# Nanobody replacements against 6-carboxy-5,6,7,8-tetrahydropterin synthase

This site on 6-carboxy-5,6,7,8-tetrahydropterin synthase from Phycisphaerae combines exposed strands with loops and helices bearing both acidic and basic side chains. A binder has to compensate for the water it displaces from these polar groups while fitting the surface between them. The binder here is a 122-residue nanobody. All structures and binding effects described are computed predictions, not experimental measurements.

Target sequence: MPHYELTLLAEFSAAHQLRLPDGSMEPLHGHNWQVEACIEGSGLAVSGWLADFTVLQPQLDAIVAELHDRHLNEHPAFAHINPTTEHVARHIAERLSVGIAHGLRVGWVRVWETRRCAASYHP

Starting nanobody: QVQLVESGGGLVQPGGSLRLSCAASGFIYRLKSMGWYRQAPGKQRELVARFRFSGSTRYADSVKGRFTISGDNAKNTVYLQMNSLKPEDTAVYYCNAREQVRDDPWTFNVYWGQGTQVTVSS

Modelled complex:
């Protein structure tokens, strides 16, 4: 069965501070986070597209804008969990899933903490 | 270690003005930006304005047109001119600085000032 994937990119800059297994806190620092969001579906419109990028991109951009210039530990989404790259990816995927059209789904979200390190969330 | 020293807070009537300043000192590799955040009682700390030493600025929607951030790269100092102040601007204002980590442009060190109180009331 054919599937189509649309990939959207976004970025944001935010600080975080993780609680380590021994109970101590890492030094406060931040990253220029890179985000890849994959939207999936199998039904093309009469126009031939799965979805309009000009509709999808602002949705992702709004989600990452809420994270931009934040200290993630103080953000409500991370009030009771470490703001790990994995949890950031999950948050973005969950927020994006609320706003996308019927017949589409979030296939995965990947968040790059650095050029070499990323976490992906597959709903 | 980078230290941030804030000044300029105070009590002002609605419609009034204040100017905040913040100077970064200590051993600084490379400052990328400085800015102002604020936190009202019971609220989350939010960005007010950020000055990037590359020359760009960013403002929260709630302060656009009323607040102006500027910087002096030679002095590692940022200023916030706050005009047309409203009671909802009442908060502790925190200076924030971001310093590049050596050899990692994707990562930055973060520093906070102690905060300065701004109170807008009649």
């Amino acid at each position: 069965m054919p599937h189509y994937e649309l990939t959207l990119l976004a970025e944001f800059s935010a600080a975080h501070q993780l609680r380590l297994p021994d109970g101590s806190m890492e030094p406060l620092h931040g990253h220029n986070w890179q985000v890849e969001a994959c939207i999936e579906g199998s039904g093309l419109a009469v126009s031939g597209w799965l979805a309009d990028f000009t509709v999808l991109q602002p949705q992702l951009d709004a989600i990452v804008a809420e994270l931009h210039d934040r200290h993630l530990n103080e953000h409500p989404a991370f009030a009771h969990i470490n703001p790990t790259t994995e949890h950031v990816a999950r948050h973005i995927a969950e927020r994006l899933s609320v706003g996308i059209a019927h017949g589409l789904r979030v296939g995965w979200v990947r968040v790059w903490e650095t050029r070499r390190c990323a976490a992906s969330y597959h709903p | 270690q980078v230290q941030l020293v804030e000044s300029g807070g105070g009590l002002v009537q609605p419609g009034g003005s204040l100017r905040l300043s913040c100077a970064a000192s200590g051993f600084i590799y490379r400052l990328k930006s400085m800015g102002w955040y604020r936190q009202a009682p019971g609220k989350q700390r939010e960005l007010v304005a950020r000055f990037r030493f590359s020359g760009s600025t960013r403002y929260a929607d709630s302060v656009k047109g009323r607040f102006t951030i500027s910087g002096d790269n030679a002095k590692n100092t940022v200023y916030l001119q706050m005009n047309s102040l409203k009671p909802e601007d009442t908060a502790v204002y925190y200076c924030n600085a971001r310093e590049q980590v050596r050899d990692d442009p994707w990562t930055f060190n973060v520093y906070w000032g102690q905060g300065t109180q701004v109170t807008v009331s009649s």

Numbering is sequential along each chain and follows no antibody scheme. Initially, the nanobody's CDR3 runs along target Gly30 to Asn32, while its CDR2 and framework face the region from target His68 to Pro76. Each trial is compared with the working design, the best one up to that point.

## Trial 1: R50D+R52W+R98K+W106Y

With R50D+R52W in CDR2 and R98K+W106Y in CDR3, predicted binding is far weaker, and the starting design stays. Originally, binder Arg50 and Arg98 form salt bridges with target Asp69, Arg52 grazes target His68, and Trp106 lies against target Gln34, Trp112, Thr114 and Arg115. The variant cannot be placed reliably. Putting an acid beside Asp69 is a plausible liability, but no replacement is isolated.

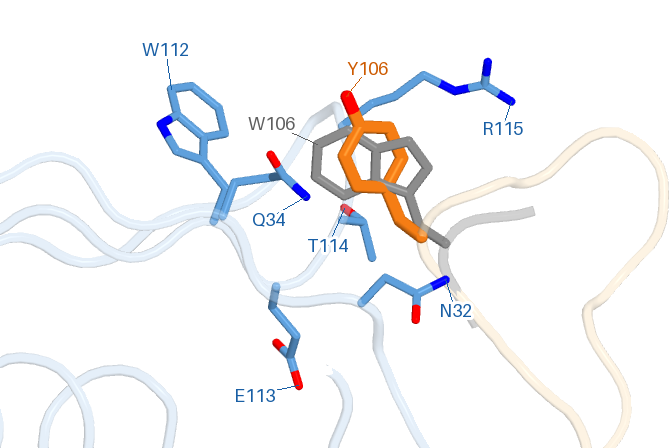
W106Y is shown near target Asn32, Gln34, Trp112, Thr114 and Arg115, with the old side chain gray, the new one orange and target residues blue. Only one of the repeated predictions is pictured each time, with dashes for its possible hydrogen bonds; the description keeps to bonds found in a majority of the models.

## Trial 2: R102K

R102K in CDR3 leaves computed binding about the same and is not kept. Both side chains are positive, and neither makes a lasting contact with the target.

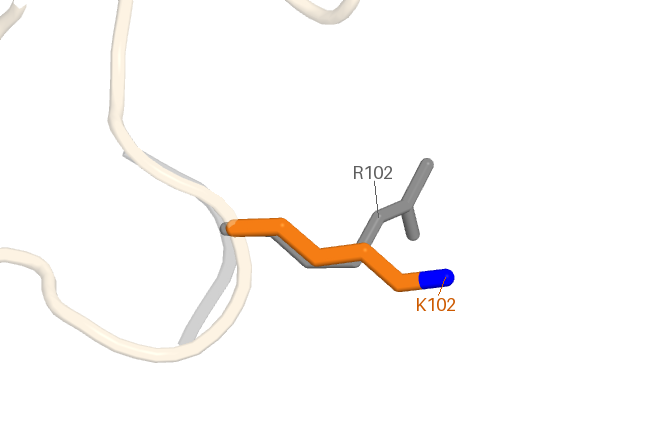
R102K is shown with no target residue close enough to draw.

## Trial 3: Q100E

Q100E in CDR3 is predicted to bind better and becomes the working design. It exchanges an amide for a similarly sized carboxylate. Neither engages the target consistently, so the contacts do not explain the gain.

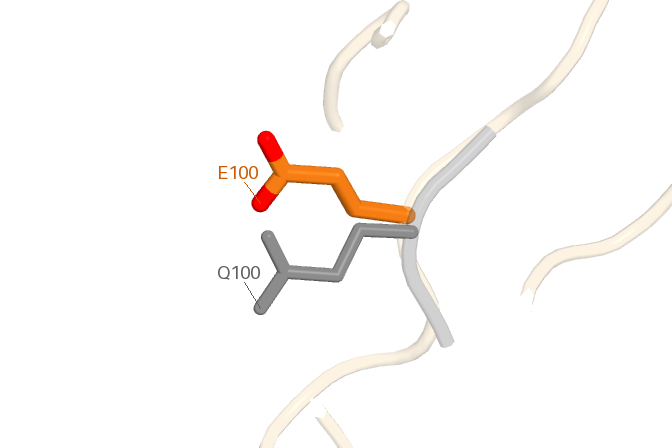
Q100E appears without any target residue in drawing range.

## Trial 4: R50N

R50N in CDR2 is strongly disfavored by the calculation and is dropped. The arginine forms a salt bridge with target Asp69, which the shorter, neutral asparagine hardly reaches. Binder Arg98 also loses its hydrogen bond to target Ser13. Binder Arg52 gains a salt bridge to Asp69, and Lys32 a hydrogen bond to target Asn32, but these do not compensate. Position 50 appears to need reach and positive charge.

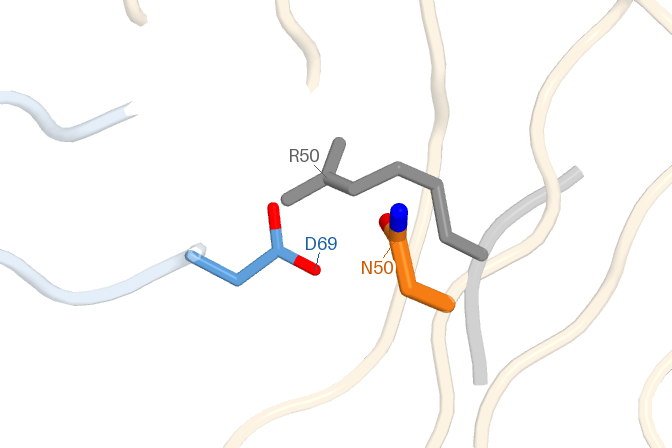
R50N is shown beside target Asp69.

## Trial 5: R98Y

With R98Y in CDR3, computed binding goes up, and the working design now carries R98Y+Q100E. The arginine's salt bridge to target Asp69 and hydrogen bond to target Ser13 give way to a tyrosine hydrogen bond with Asp69.

Elsewhere, binder Lys32 and Arg52 gain hydrogen bonds to target Asn32 and His68, respectively, and binder Trp106 regains contact with target Trp112. Binder Leu47 leaves Asp69, and binder Arg58 loses its hydrogen bond to His68. With other arginines already serving Asp69, a neutral donor may satisfy the carboxylate with less crowding of positive charge.

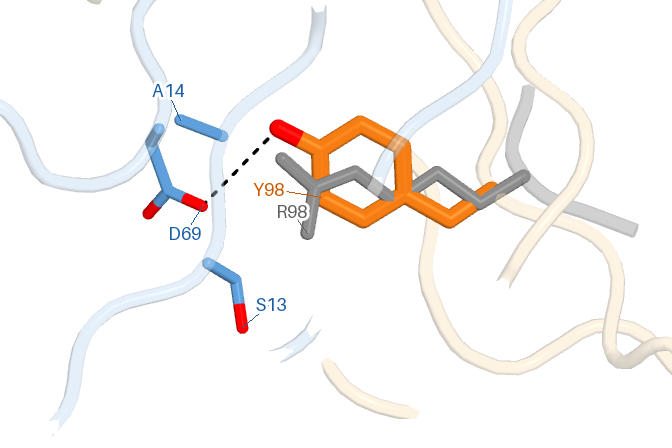
R98Y is shown with target Ser13, Ala14 and Asp69.

## Trial 6: T107E

The CDR3 replacement T107E is predicted to bind more weakly and is set aside. Threonine both rests against target His31 and hydrogen-bonds to it. Glutamate preserves only the packing, suggesting that the short hydroxyl side chain has a geometry the longer acid cannot reproduce.

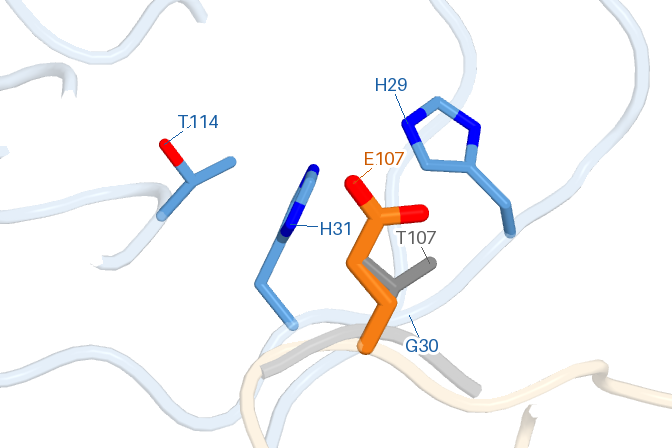
T107E is shown among target His29, Gly30, His31 and Thr114.

## Trial 7: Y98H

Computed binding goes down with Y98H, so tyrosine stays. Its hydrogen bond to target Asp69 is reduced to a marginal contact, probably because histidine is too short. Binder Leu47 returns to Asp69, but binder Arg52 loses its hydrogen bond to target His68, and Trp106 loses contact with target Trp112. A polar ring alone seems insufficient.

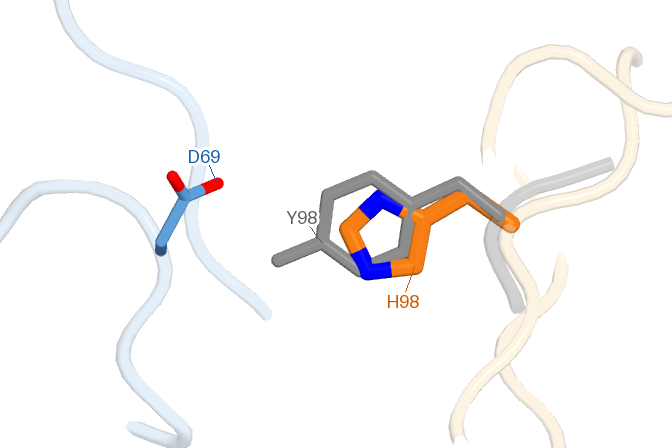
Y98H is shown next to target Asp69.

## Trial 8: K32V

K32V in CDR1 makes no appreciable difference to predicted binding and is not adopted. Lysine hydrogen-bonds to target Asn32, whereas valine finds no regular partner. That bond apparently adds little, as is common when a flexible side chain could interact with water instead.

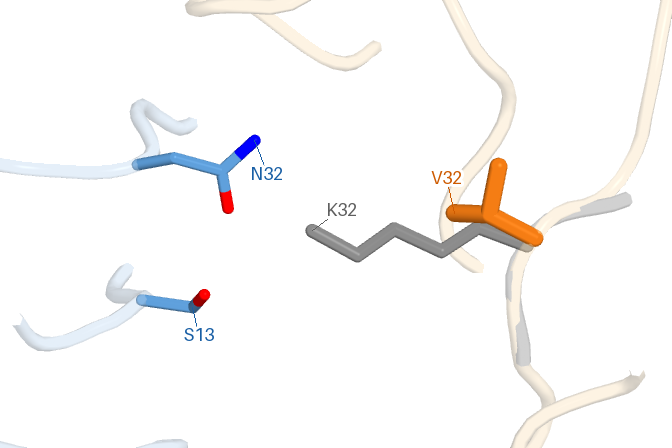
K32V is shown with target Ser13 and Asn32.

## Trial 9: V110R

V110R in CDR3 is predicted to bind far worse, and valine remains. It nestles against target Ala15, Leu28 and His29, while the arginine variant has no dependable placement. A long, charged side chain probably fits poorly on this compact, partly nonpolar patch.

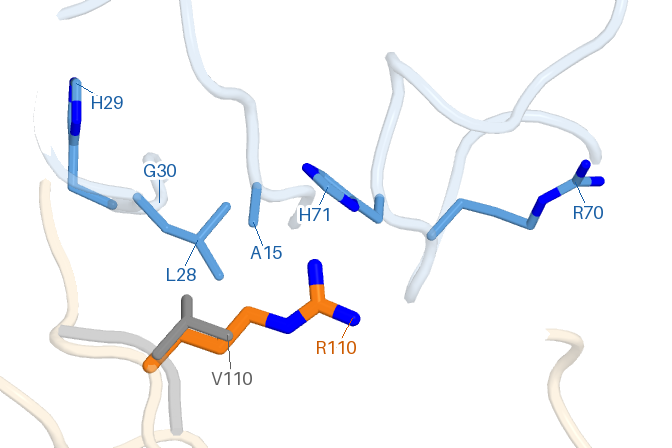
V110R is shown near target Ala15, Leu28, His29, Arg70 and His71.

## Trial 10: R58N

Predicted binding is much weaker with R58N in CDR2, which is discarded. Arginine lies along target His68 and forms a salt bridge with target Asp69. Asparagine only skims Asp69, and renewed contact there from binder Leu47 does not make up the difference. The arginine likely contributes both its charge and its long packing surface.

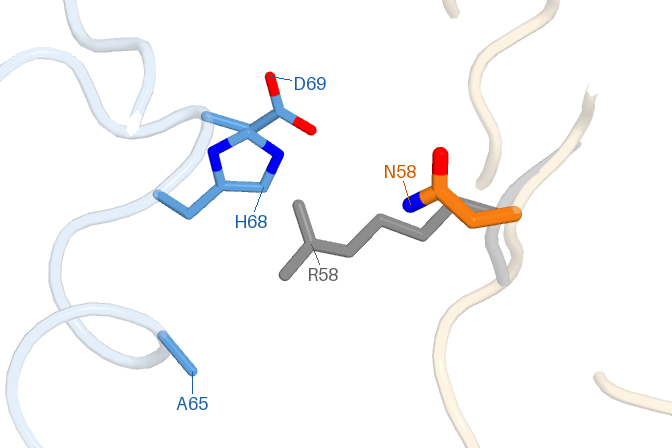
R58N is shown with target Ala65, His68 and Asp69.

## Trial 11: T107N

The calculation strongly disfavors T107N, leaving threonine in place. Asparagine keeps a hydrogen bond to target His31 but no longer fits against it. Binder Gln44 also loses contact with target Pro76, while binder Arg50 gains packing against target Asp69. Taken with T107E, this suggests that position 107 needs close fit and hydrogen bonding together.

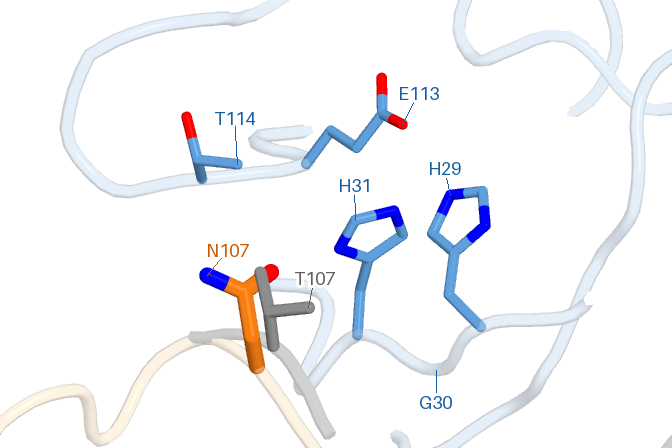
T107N is shown near target His29, Gly30, His31, Glu113 and Thr114.

## Trial 12: Y29S+K32L+R102K+P105T

Combining Y29S+K32L in CDR1 with R102K+P105T in CDR3 gives stronger predicted binding, and all four enter the working design. Binder positions 29 and 102 have no persistent target contact before or after. Leu32 gives up the lysine's hydrogen bond to target Asn32, while Thr105 keeps the backbone hydrogen bond that proline makes to that residue. Binder Arg52 loses its hydrogen bond to target His68. These contacts do not account for the gain, and no single replacement can take the credit.

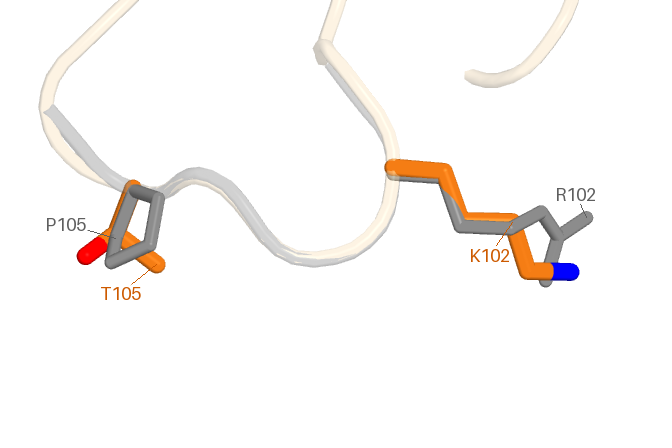
P105T and R102K are shown with no target residue near enough to include.

## Trial 13: R52G+Y98E+T107V+F108M

Computed binding goes down sharply with R52G+Y98E+T107V+F108M, and none is kept. Glycine removes the salt bridge from binder Arg52 to target Asp69, and Glu98 hydrogen-bonds to target His71 instead of Asp69. Val107 lacks threonine's hydroxyl and only brushes target Gly30 and His31. Met108 retains the backbone bond to Gly30 but trades packing against target Ser13 and Asn32 for Ala14 and Ala15.

The whole nanobody also shifts. Its Tyr37 moves from the Asp69 backbone to target His71 and Glu74, and its Gln44 leaves target Arg70 and Pro76. The loss cannot be assigned to one replacement.

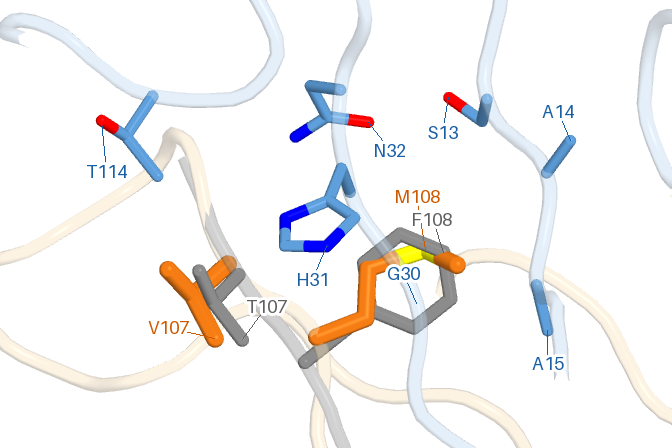
F108M and T107V are shown with target Ser13 to Ala15, Gly30 to Asn32, and Thr114.

## Trial 14: R52Y+Y98Q+T107P+V110N

R52Y+Y98Q+T107P+V110N is predicted to bind much more weakly and is dropped. In the working design, binder Arg52 and Tyr98 engage target Asp69, Thr107 holds target His31, and Val110 covers the patch around target Leu28. The variant's orientation is too uncertain to assign contacts. Proline might distort the backbone pairing, and asparagine might suit the valine's patch poorly, but neither idea is tested separately.

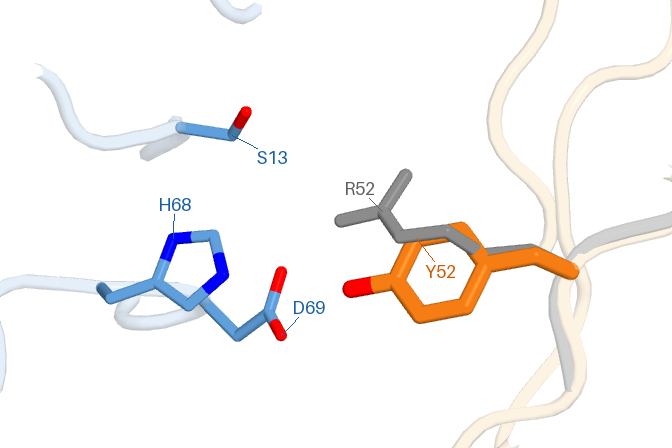
R52Y is shown near target Ser13, His68 and Asp69, with the variant overlaid on the earlier design's pose.

## Trial 15: R52K+Y98K+W106F+F108Y

With R52K+Y98K+W106F+F108Y, predicted binding is far weaker, so the working design stands. Binder Lys52 loses the salt bridge to target Asp69, and Phe106 lacks tryptophan's contact with target Trp112.

Several polar contacts appear. Binder Lys98 forms a salt bridge with Asp69 and a hydrogen bond with target Ser13, and Tyr108 hydrogen-bonds to Ser13 and the backbone of target Ala14. Binder Leu47 meets Asp69, and Arg58 hydrogen-bonds to target His68. The new bonds may not repay the cost of shedding water and losing other contacts, though the individual effects are unresolved.

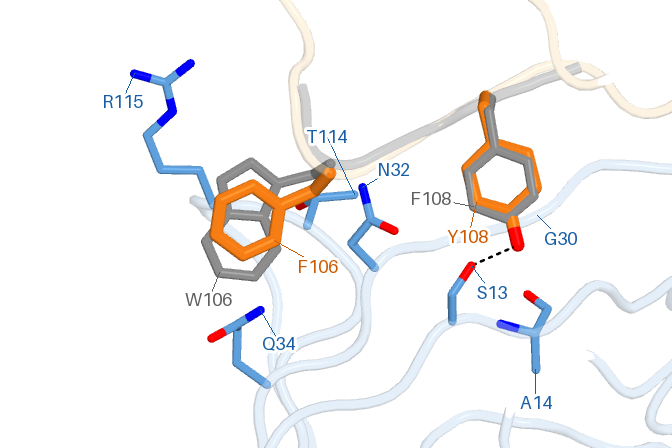
W106F and F108Y are shown with target Ser13, Ala14, Gly30, Asn32, Gln34, Thr114 and Arg115.

## Trial 16: Y98E

Y98E alone is heavily disfavored by the calculation and is not retained. In place of tyrosine's hydrogen bond, it puts a negative charge close to target Asp69. Repulsion is the likely cause, and restored contact between binder Leu47 and Asp69 does not offset it.

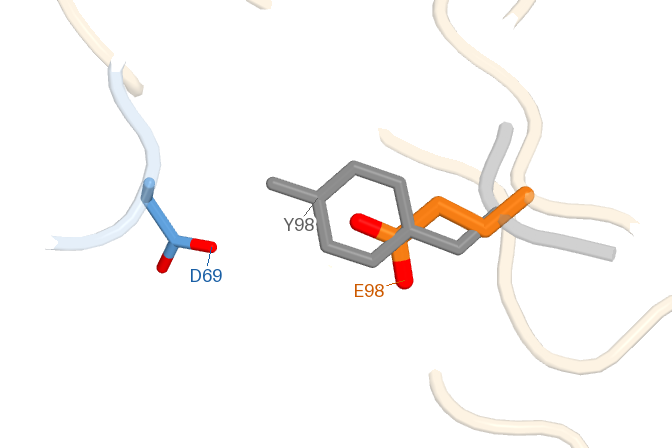
Y98E is shown alongside target Asp69.

## Trial 17: Y98W+D103S+T105S+W106F

The CDR3 combination Y98W+D103S+T105S+W106F is predicted to bind worse and is set aside. Binder Trp98 rests against target Ser13 and Asp69 without tyrosine's hydrogen bond. Position 103 still has no stable partner, and Ser105 and Phe106 preserve the backbone bonds to target Asn32. The smaller ring at 106 loses target Gln34 and Trp112, and binder Gln44 loses its hydrogen bond to target Arg70. Either aromatic replacement could contribute, but neither is isolated.

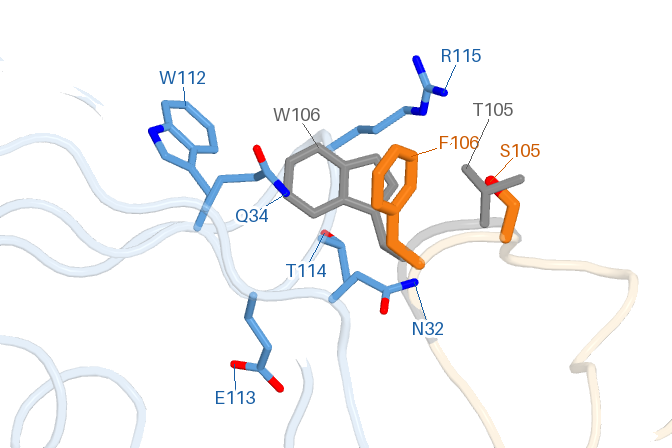
W106F and T105S are shown near target Asn32, Gln34 and Trp112 to Arg115.

## Trial 18: Y98R+E100N+T105P+T107D

For Y98R+E100N+T105P+T107D, all in CDR3, computed binding goes down steeply, and the working design is unchanged. The set restores the starting residues at 98 and 105, removes the charge at 100, and puts an acid where threonine engages target His31. No trustworthy arrangement of the complex emerges. The result agrees with the single trials at 98 and 107, but does not identify a cause.

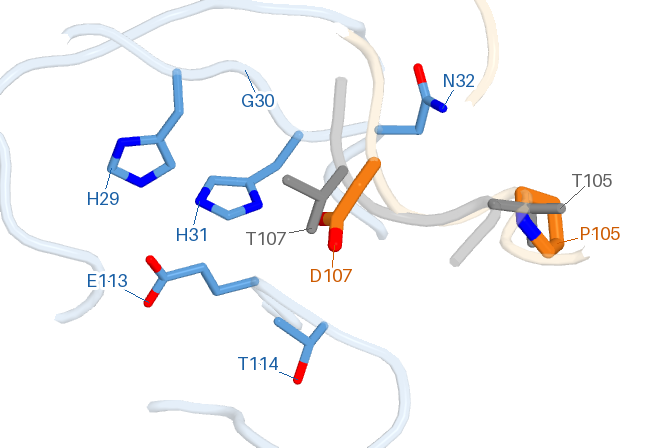
T107D and T105P are shown with target His29 to Asn32, Glu113 and Thr114.

## The resulting design: Y29S+K32L+R98Y+Q100E+R102K+P105T

The best design overall comes from trial 12 and includes the replacements from trials 3 and 5. It is predicted to bind far more tightly than the starting nanobody, and its interface is modelled with confidence.

Final sequence: QVQLVESGGGLVQPGGSLRLSCAASGFISRLLSMGWYRQAPGKQRELVARFRFSGSTRYADSVKGRFTISGDNAKNTVYLQMNSLKPEDTAVYYCNAYEEVKDDTWTFNVYWGQGTQVTVSS

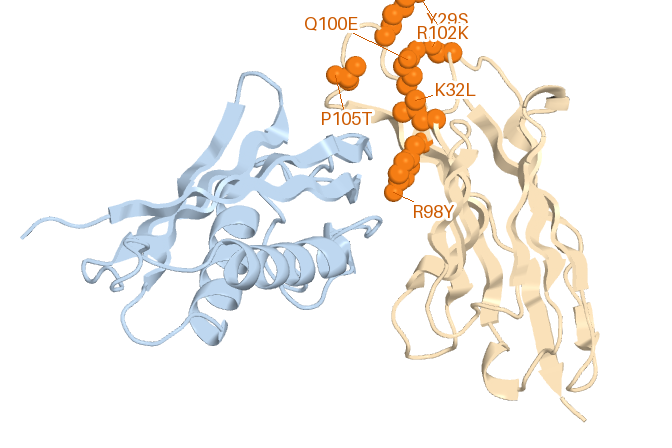
The final complex is shown with the target pale blue, the binder pale orange and side chains that differ from the start as orange spheres.

## What this target wants from a binder

The predictions favor surrounding target Asp69 with long positive side chains and a neutral hydrogen-bond donor. Binder Arg50 and Arg58 have the clearest support, while Arg52 adds a salt bridge but is changed only in combinations. At binder position 98, tyrosine is favored over arginine, histidine and glutamate. The framework contributes contacts that no replacement tests: Tyr37 with the backbone of target Asp69, Gln44 with target Arg70 and Pro76, and Arg45 with target Glu74.

Along the target strand, the predictions favor a CDR3 whose backbone pairs with target Gly30 and Asn32 and whose side chains fit closely. Binder Thr107 supplies both packing and a hydrogen bond at target His31, and the small, nonpolar Val110 suits target Ala15, Leu28 and His29. Binder Trp106 and Phe108 provide broad aromatic surfaces, although the case for keeping them rests on contacts and combined trials. Binder positions 29, 32, 100 and 102, along with the side chain at 105, appear to offer more room for variation.

The calculations disfavor an acid facing target Asp69, short amides in place of binder Arg50 or Arg58, a long charged residue at 110, and replacements that preserve only part of Thr107's role. Added hydrogen bonds or salt bridges do not by themselves ensure stronger predicted binding.